Researcher: The target is a DUF3471 domain-containing protein from Sphingobacterium: MIQYIKPSGSSKAIRQFCTATYGLLVGACCLFSSIDTFAQTAPKDASQQQQLVPLKSFQGYYQLPNKVAFIAFEEQDNNLYATQLWDQKKRYRLVRKDDTHFESKNEGYSIEFLKNSSGDFSQTKILGRIICERVPFDPNKIASLTTSQLKQLAGTYLKVNDYNFKIQIDPSSTGLTLTQLWDNITILFTPRSEFFFLNDDGTFPLTFSVANGKIEQMQCFENDVWIKTDQ

The starting design is an 80-residue minibinder: MKEEAKEFLLMLEVLFYILKSMVKKAKSPQADFSLYFAERELPRLKEELDAVPEDDRKPAQEAIDNVEKAIEEIRRRRRR

Predicted complex (target, then binder):
Amino acid sequence: MIQYIKPSGSSKAIRQFCTATYGLLVGACCLFSSIDTFAQTAPKDASQQQQLVPLKSFQGYYQLPNKVAFIAFEEQDNNLYATQLWDQKKRYRLVRKDDTHFESKNEGYSIEFLKNSSGDFSQTKILGRIICERVPFDPNKIASLTTSQLKQLAGTYLKVNDYNFKIQIDPSSTGLTLTQLWDNITILFTPRSEFFFLNDDGTFPLTFSVANGKIEQMQCFENDVWIKTDQ
Amino acid sequence: MKEEAKEFLLMLEVLFYILKSMVKKAKSPQADFSLYFAERELPRLKEELDAVPEDDRKPAQEAIDNVEKAIEEIRRRRRR
């Protein structure tokens, strides 16, 4: 359970993110996990509530670095809930610590919402280290893609660092097939967005990347990269 | 349990879930990709175990052992 979870290709990057954002997050965690945060969330003072980011601003889906796991955030009845979208789909009510910091009370998962340079919430940081990217799609909802969208992804991809391993991506009636060219065995995938696909049980992700206006590569898990051959 | 250990265990939970789903599909090509991923990350995680606080190392080691058992079960079924 090991290579992908904590140190997966990004263990130094995870430490660097923790260090690079530690000044922000430690300040936020240390300052905002203080006793003051509970007093600030009391609903008796409407002016204090007006200063807080509305809970609906945090809603959406956030992808873990392994590309497989997602956390959904939902506002319901003036509470924020986190749902893990894998396995048993555990759901947690979050206690607000300050404007952008939350904690699951019984589990102790610290959660911080982070803005991009445009001022939109684009990331969450879980347990002070796990950076999850906001995605504009529901990973449980199959997307509808055109034949042209599927065809642009099709082609032969070579395993980075071992070009003897080749896969073929082809359109199918339900999305894409991946064929291992060394044994001709296939895997079926359904689209969840234009560039993100999952297999039938949602445990095997395909993420396609565009560079210079072209599909350049596909990634299976965090560190399993395949380079598209000449189009 | 300290945050570092919770992080370690959360990521191991997801990895174990991936591998557990592959036991039923051990001969499938999905298992090739899942094994490749797990086998690259396992040595790195074992090196990181010493960074888990001492009081939490037992549950962390048990999580590693469960991943190793899942990998071995997938390999065993592929040989059949």

Where do they meet?

Modeller: All structures and outcomes here are computed predictions, untested by experiment. The binder's first helix runs across the target's Leu127, Ile130, Trp86 and Thr203, with salt bridges to Arg129, Lys90, Asp200 and Asp201. Its second helix covers a hydrophobic patch formed by the target's Ile187, Phe204, Phe221 and Trp226.

Researcher: What does Gln30→Glu do in the binder's second helix?

Modeller: Predicted affinity increases, making this the best design so far. Like glutamine, glutamate rests against the target's Ile187 and Phe204, but it adds a hydrogen bond to Asn199. That may outweigh repulsion from the target's nearby Asp200, although the binder also repositions.

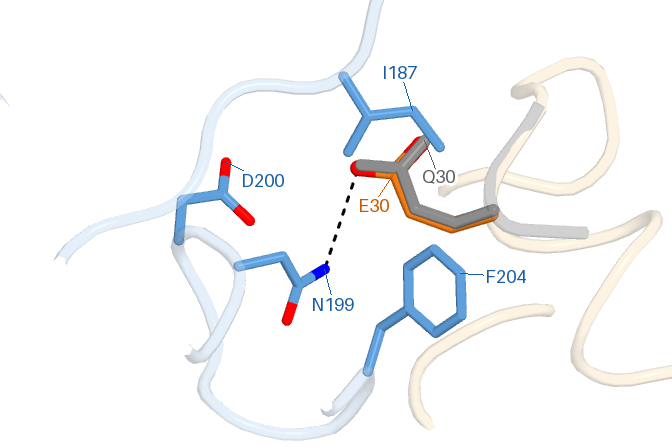
Gln30→Glu, with the old side chain gray, the new one orange, and target residues Ile187, Asn199, Asp200 and Phe204 blue. Here and below, any dashes link polar atoms that lie close in one sampled model; only those that persist from model to model count as bonds in the text.

Researcher: And Glu30→Val at the same position?

Modeller: Predicted binding is greatly reduced. Valine still touches the target's Ile187 and Phe204 but cannot hydrogen-bond to Asn199, and binder Tyr36 leaves target Asp224 as the pose changes. Hydrophobic contact alone seems insufficient here.

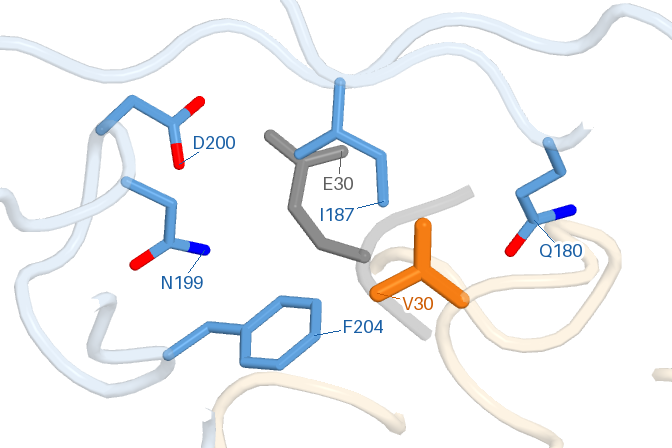
Glu30→Val beside target Ile187, Asn199 and Phe204.

Researcher: What about Glu30→Ser/Phe33→Tyr?

Modeller: This mutant is a much poorer predicted binder. Serine keeps the bond to target Asn199 but gives up Ile187 and Phe204. Tyrosine gains a hydrogen bond to target Asp224 while losing Gln180 and Ile187. Reduced packing may be responsible, but the two substitutions cannot be judged separately.

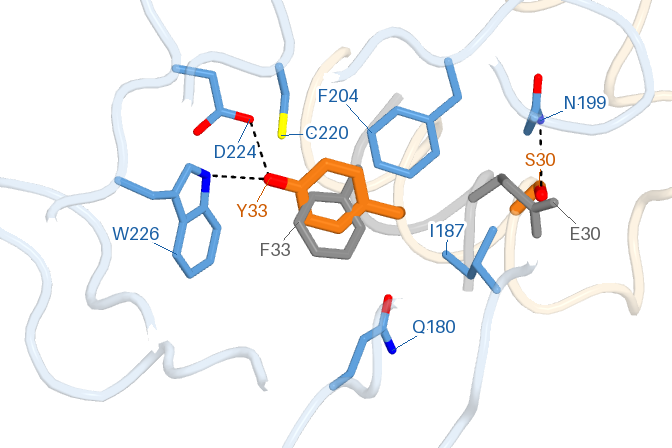
Glu30→Ser/Phe33→Tyr among target Ile187, Asn199, Phe204 and Asp224.

Researcher: How does Phe37→Ile fare, further along that helix?

Modeller: Predicted affinity decreases. Phenylalanine lies against the target's Phe221, whereas isoleucine finds no lasting partner, perhaps because it lacks the broad ring. The binder moves, and its Glu13 loses a hydrogen bond to target Trp86.

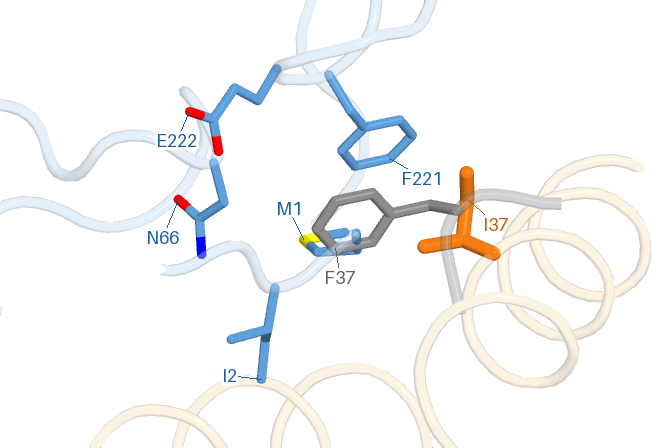
Phe37→Ile near target Asn66, Phe221 and Glu222.

Researcher: And Pro29→Val, at the start of the helix?

Modeller: Predicted binding is essentially unchanged, so proline stays. Valine preserves the contacts with target Ile185 and Ile187 and adds Gln180. Elsewhere, binder Asp32 gains a hydrogen bond to that glutamine while binder Glu7 loses its salt bridge to target Arg129, changes that may offset each other.

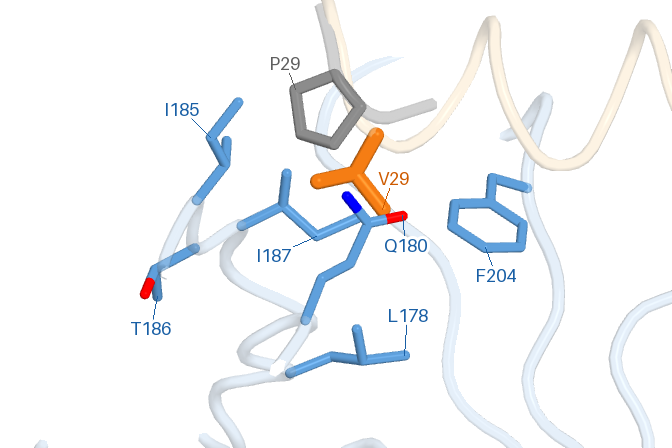
Pro29→Val beside target Gln180, Ile185 and Ile187.

Researcher: What happens with Phe37→Tyr?

Modeller: It gives a predicted gain and joins Glu30 in the best design so far. The ring still meets the target's Phe221, and the residue now also touches Asn223 and hydrogen-bonds to Glu222. Tyrosine plausibly suits an aromatic partner bordered by polar loop residues.

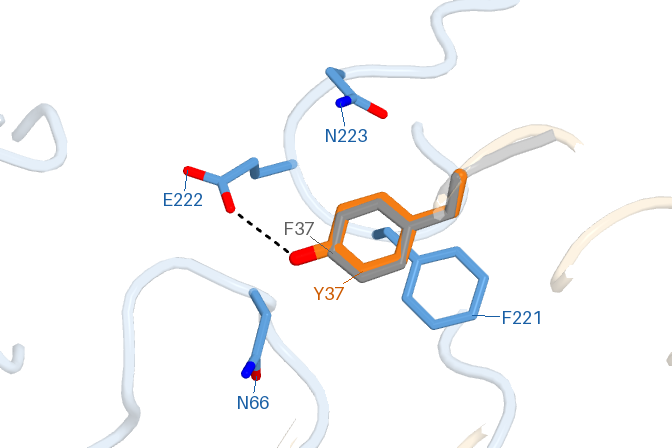
Phe37→Tyr with target Phe221, Glu222 and Asn223.

Researcher: And Tyr37→Ser?

Modeller: Predicted affinity is lower. Serine remains in touch with target Phe221 but loses Glu222 and Asn223, and the pose shifts. Together with the isoleucine result, this suggests that the position benefits from an aromatic ring.

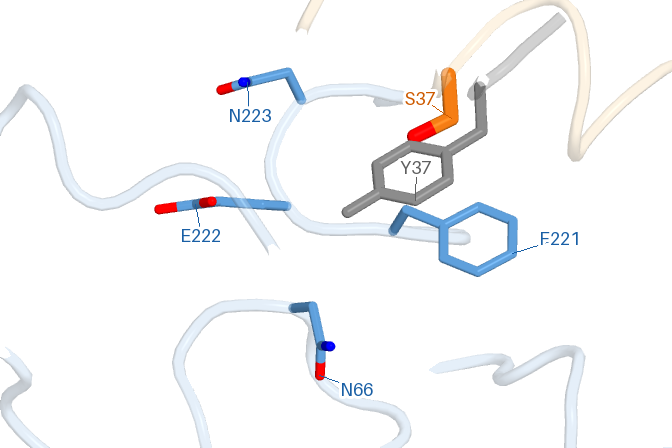
Tyr37→Ser with target Phe221, Glu222 and Asn223.

Researcher: In the first helix, what does Glu7→Leu/Glu13→Leu do?

Modeller: It brings a large predicted loss. Leu7 retains contact with the target's Leu127, Arg129 and Ile130, but the salt bridge to Arg129 disappears. Leu13 forfeits the hydrogen bond to target Trp86 and the salt bridge to Lys90, and binder Glu3 also disengages. These polar links probably help position the helix, though neither substitution is isolated.

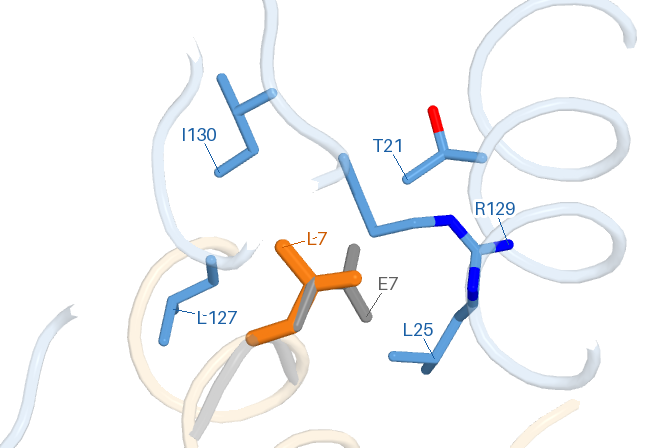
Glu7→Leu near target Leu127, Arg129 and Ile130, with the old binder overlaid on the new pose.

Researcher: How about Glu4→Trp/Phe33→Leu, one in each helix?

Modeller: Predicted affinity decreases sharply. Trp4 reaches target Arg129, where glutamate had no stable contact. Leu33 keeps target Phe204 but trades Ile187, Cys220 and Trp226 for Gln180 and Trp182, while binder Tyr36 and Tyr37 lose loop contacts. Leucine may fill the hydrophobic patch poorly, but tryptophan could share the blame.

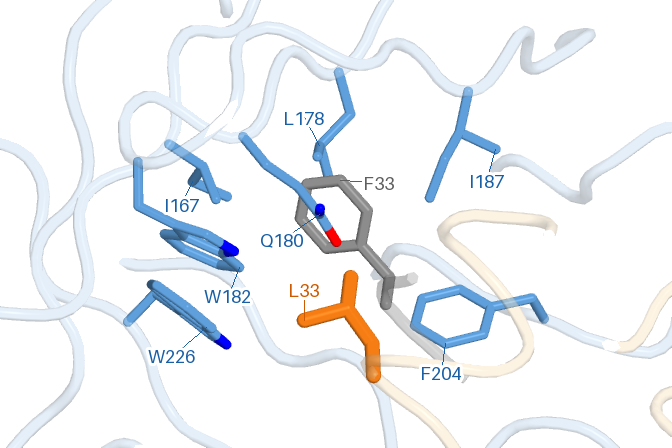
Phe33→Leu among target Gln180, Trp182, Ile187, Phe204 and Trp226.

Researcher: What does Glu48→Lys do, later in the second helix?

Modeller: Predicted affinity is about the same, and the substitution is not kept. Glutamate only grazes the target's Lys6, and lysine has no consistent partner. Although the pose moves, this position appears peripheral.

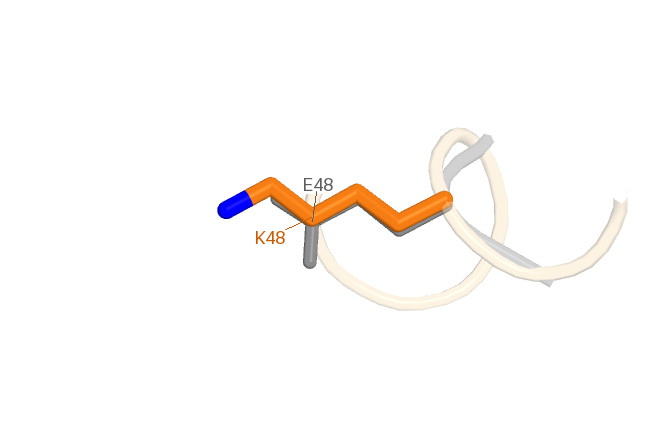
Glu48→Lys, with the old binder overlaid on the new pose and no target residue near enough to draw.

Researcher: And Tyr36→Phe in that helix?

Modeller: Predicted binding is strongly reduced. Tyrosine lies against the target's Lys159 and Asp224. Without the hydroxyl, the ring keeps Lys159 but exchanges Asp224 for Phe165 and Trp226, and binder Tyr37 loses target Glu222 and Asn223. The hydroxyl may hold the ring toward the charged edge of the patch, helping to place its neighbor.

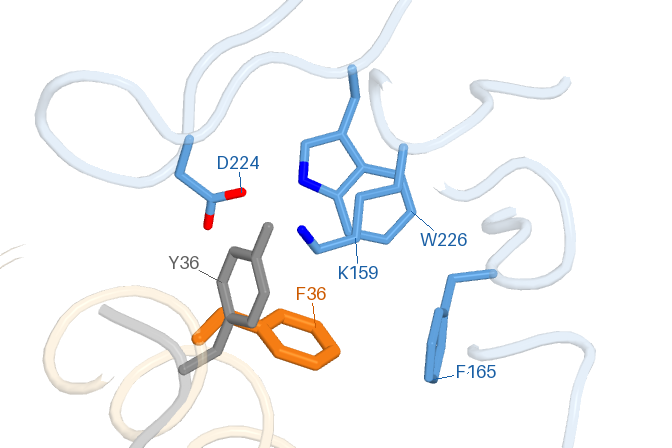
Tyr36→Phe among target Lys159, Phe165, Asp224 and Trp226.

Researcher: What about Phe33→Arg on its own?

Modeller: That mutant is a poorer predicted binder. Arginine keeps target Phe204 and forms a salt bridge with Asp224, but it abandons Ile187, Cys220 and Trp226 and approaches the positively charged Lys159. The new ion pair apparently cannot replace the ring's hydrophobic packing.

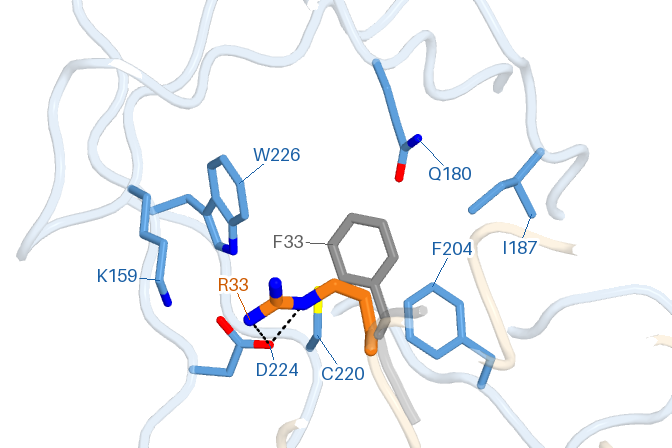
Phe33→Arg among target Lys159, Phe204, Asp224 and Trp226.

Researcher: How does Pro29→Gly/Arg44→His fare, both in the second helix?

Modeller: Predicted affinity is far lower. Glycine loses proline's contacts with target Ile185 and Ile187 and may loosen the start of the helix. Arg44 lies against target Lys6, whereas histidine merely brushes Ser8 and Gly9. The binder also shifts, and either substitution could contribute.

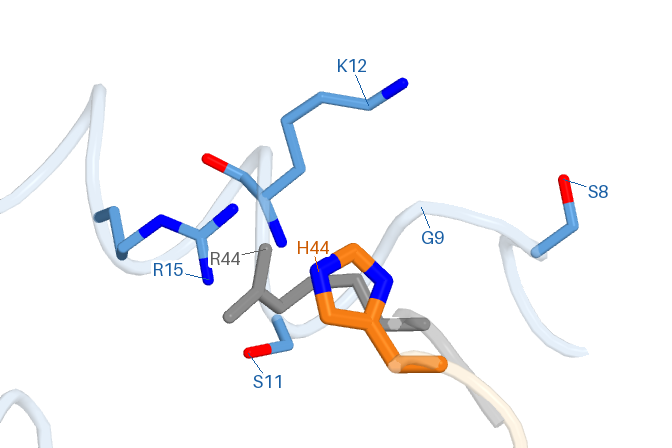
Arg44→His near target Ser8 and Gly9, with the old binder overlaid on the new pose.

Researcher: And Glu4→Arg/Ser28→Lys, in the first helix and the connecting loop?

Modeller: Predicted binding is improved, and both enter the best design so far. Unlike glutamate, Arg4 rests against target Arg129, despite their like charges. Position 28 has no persistent target contact before or after, and binder Tyr37 loses target Glu222 and Asn223. The contacts do not explain this gain or show which substitution provides it.

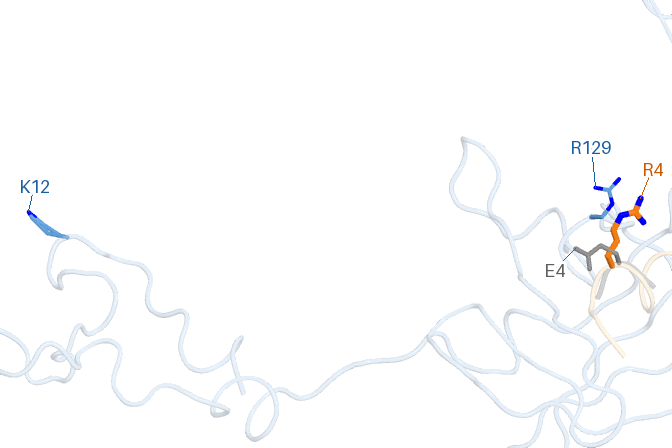
Glu4→Arg near target Lys12 and Arg129.

Researcher: What does Tyr17→Trp do in the first helix?

Modeller: Predicted affinity holds roughly level, so tyrosine remains. Tryptophan keeps the target's Trp86, Asp87 and Thr203 and adds Val68 and Ala69 as the pose adjusts. The larger ring seems tolerated without offering an advantage.

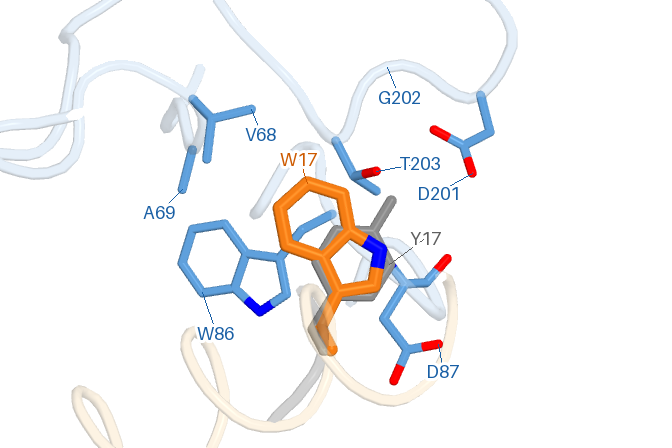
Tyr17→Trp among target Val68, Ala69, Trp86, Asp87 and Thr203.

Researcher: Which design is best overall?

Modeller: The one carrying Glu4→Arg/Ser28→Lys/Gln30→Glu/Phe37→Tyr, a far better predicted binder than the start, with a confidently modelled interface: MKERAKEFLLMLEVLFYILKSMVKKAKKPEADFSLYYAERELPRLKEELDAVPEDDRKPAQEAIDNVEKAIEEIRRRRRR

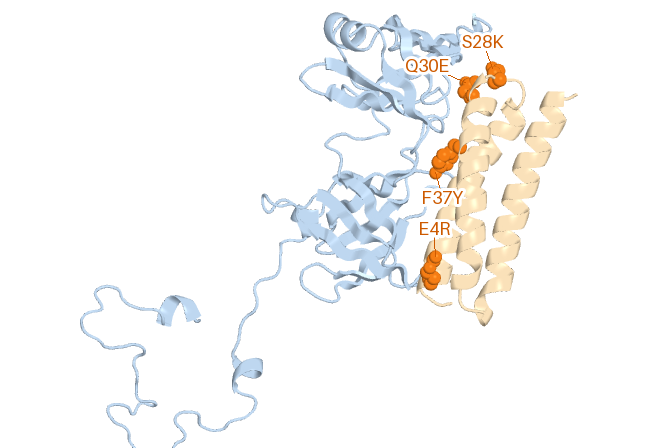
The final complex, with the target pale blue, the binder pale orange and the substituted side chains as orange spheres.

Researcher: So what does this target want from a binder?

Modeller: The predictions favor hydrophobic packing edged by polar contacts. In the binder's second helix, that means Phe33 against target Ile187, Phe204 and Trp226, Tyr36 with its hydroxyl intact, and an aromatic residue at 37, preferably tyrosine, against target Phe221. Position 29 accepts proline or valine, and position 30 does best with glutamate. The hydrogen bonds first gained by Glu30 and Tyr37 are absent from the final model, so they may not be essential.

In the first helix, binder Leu10, Val14, Ile18 and a large aromatic residue at 17 supply packing, while Glu7, Glu13 and Lys25 make polar links to target Arg129, Trp86, and Asp200 and Asp201, respectively. Binder Arg4 and Lys28 are favored as a pair. The predictions argue against replacing both Glu7 and Glu13 with leucine, putting valine at 30, or giving up the rings at 33 and 37.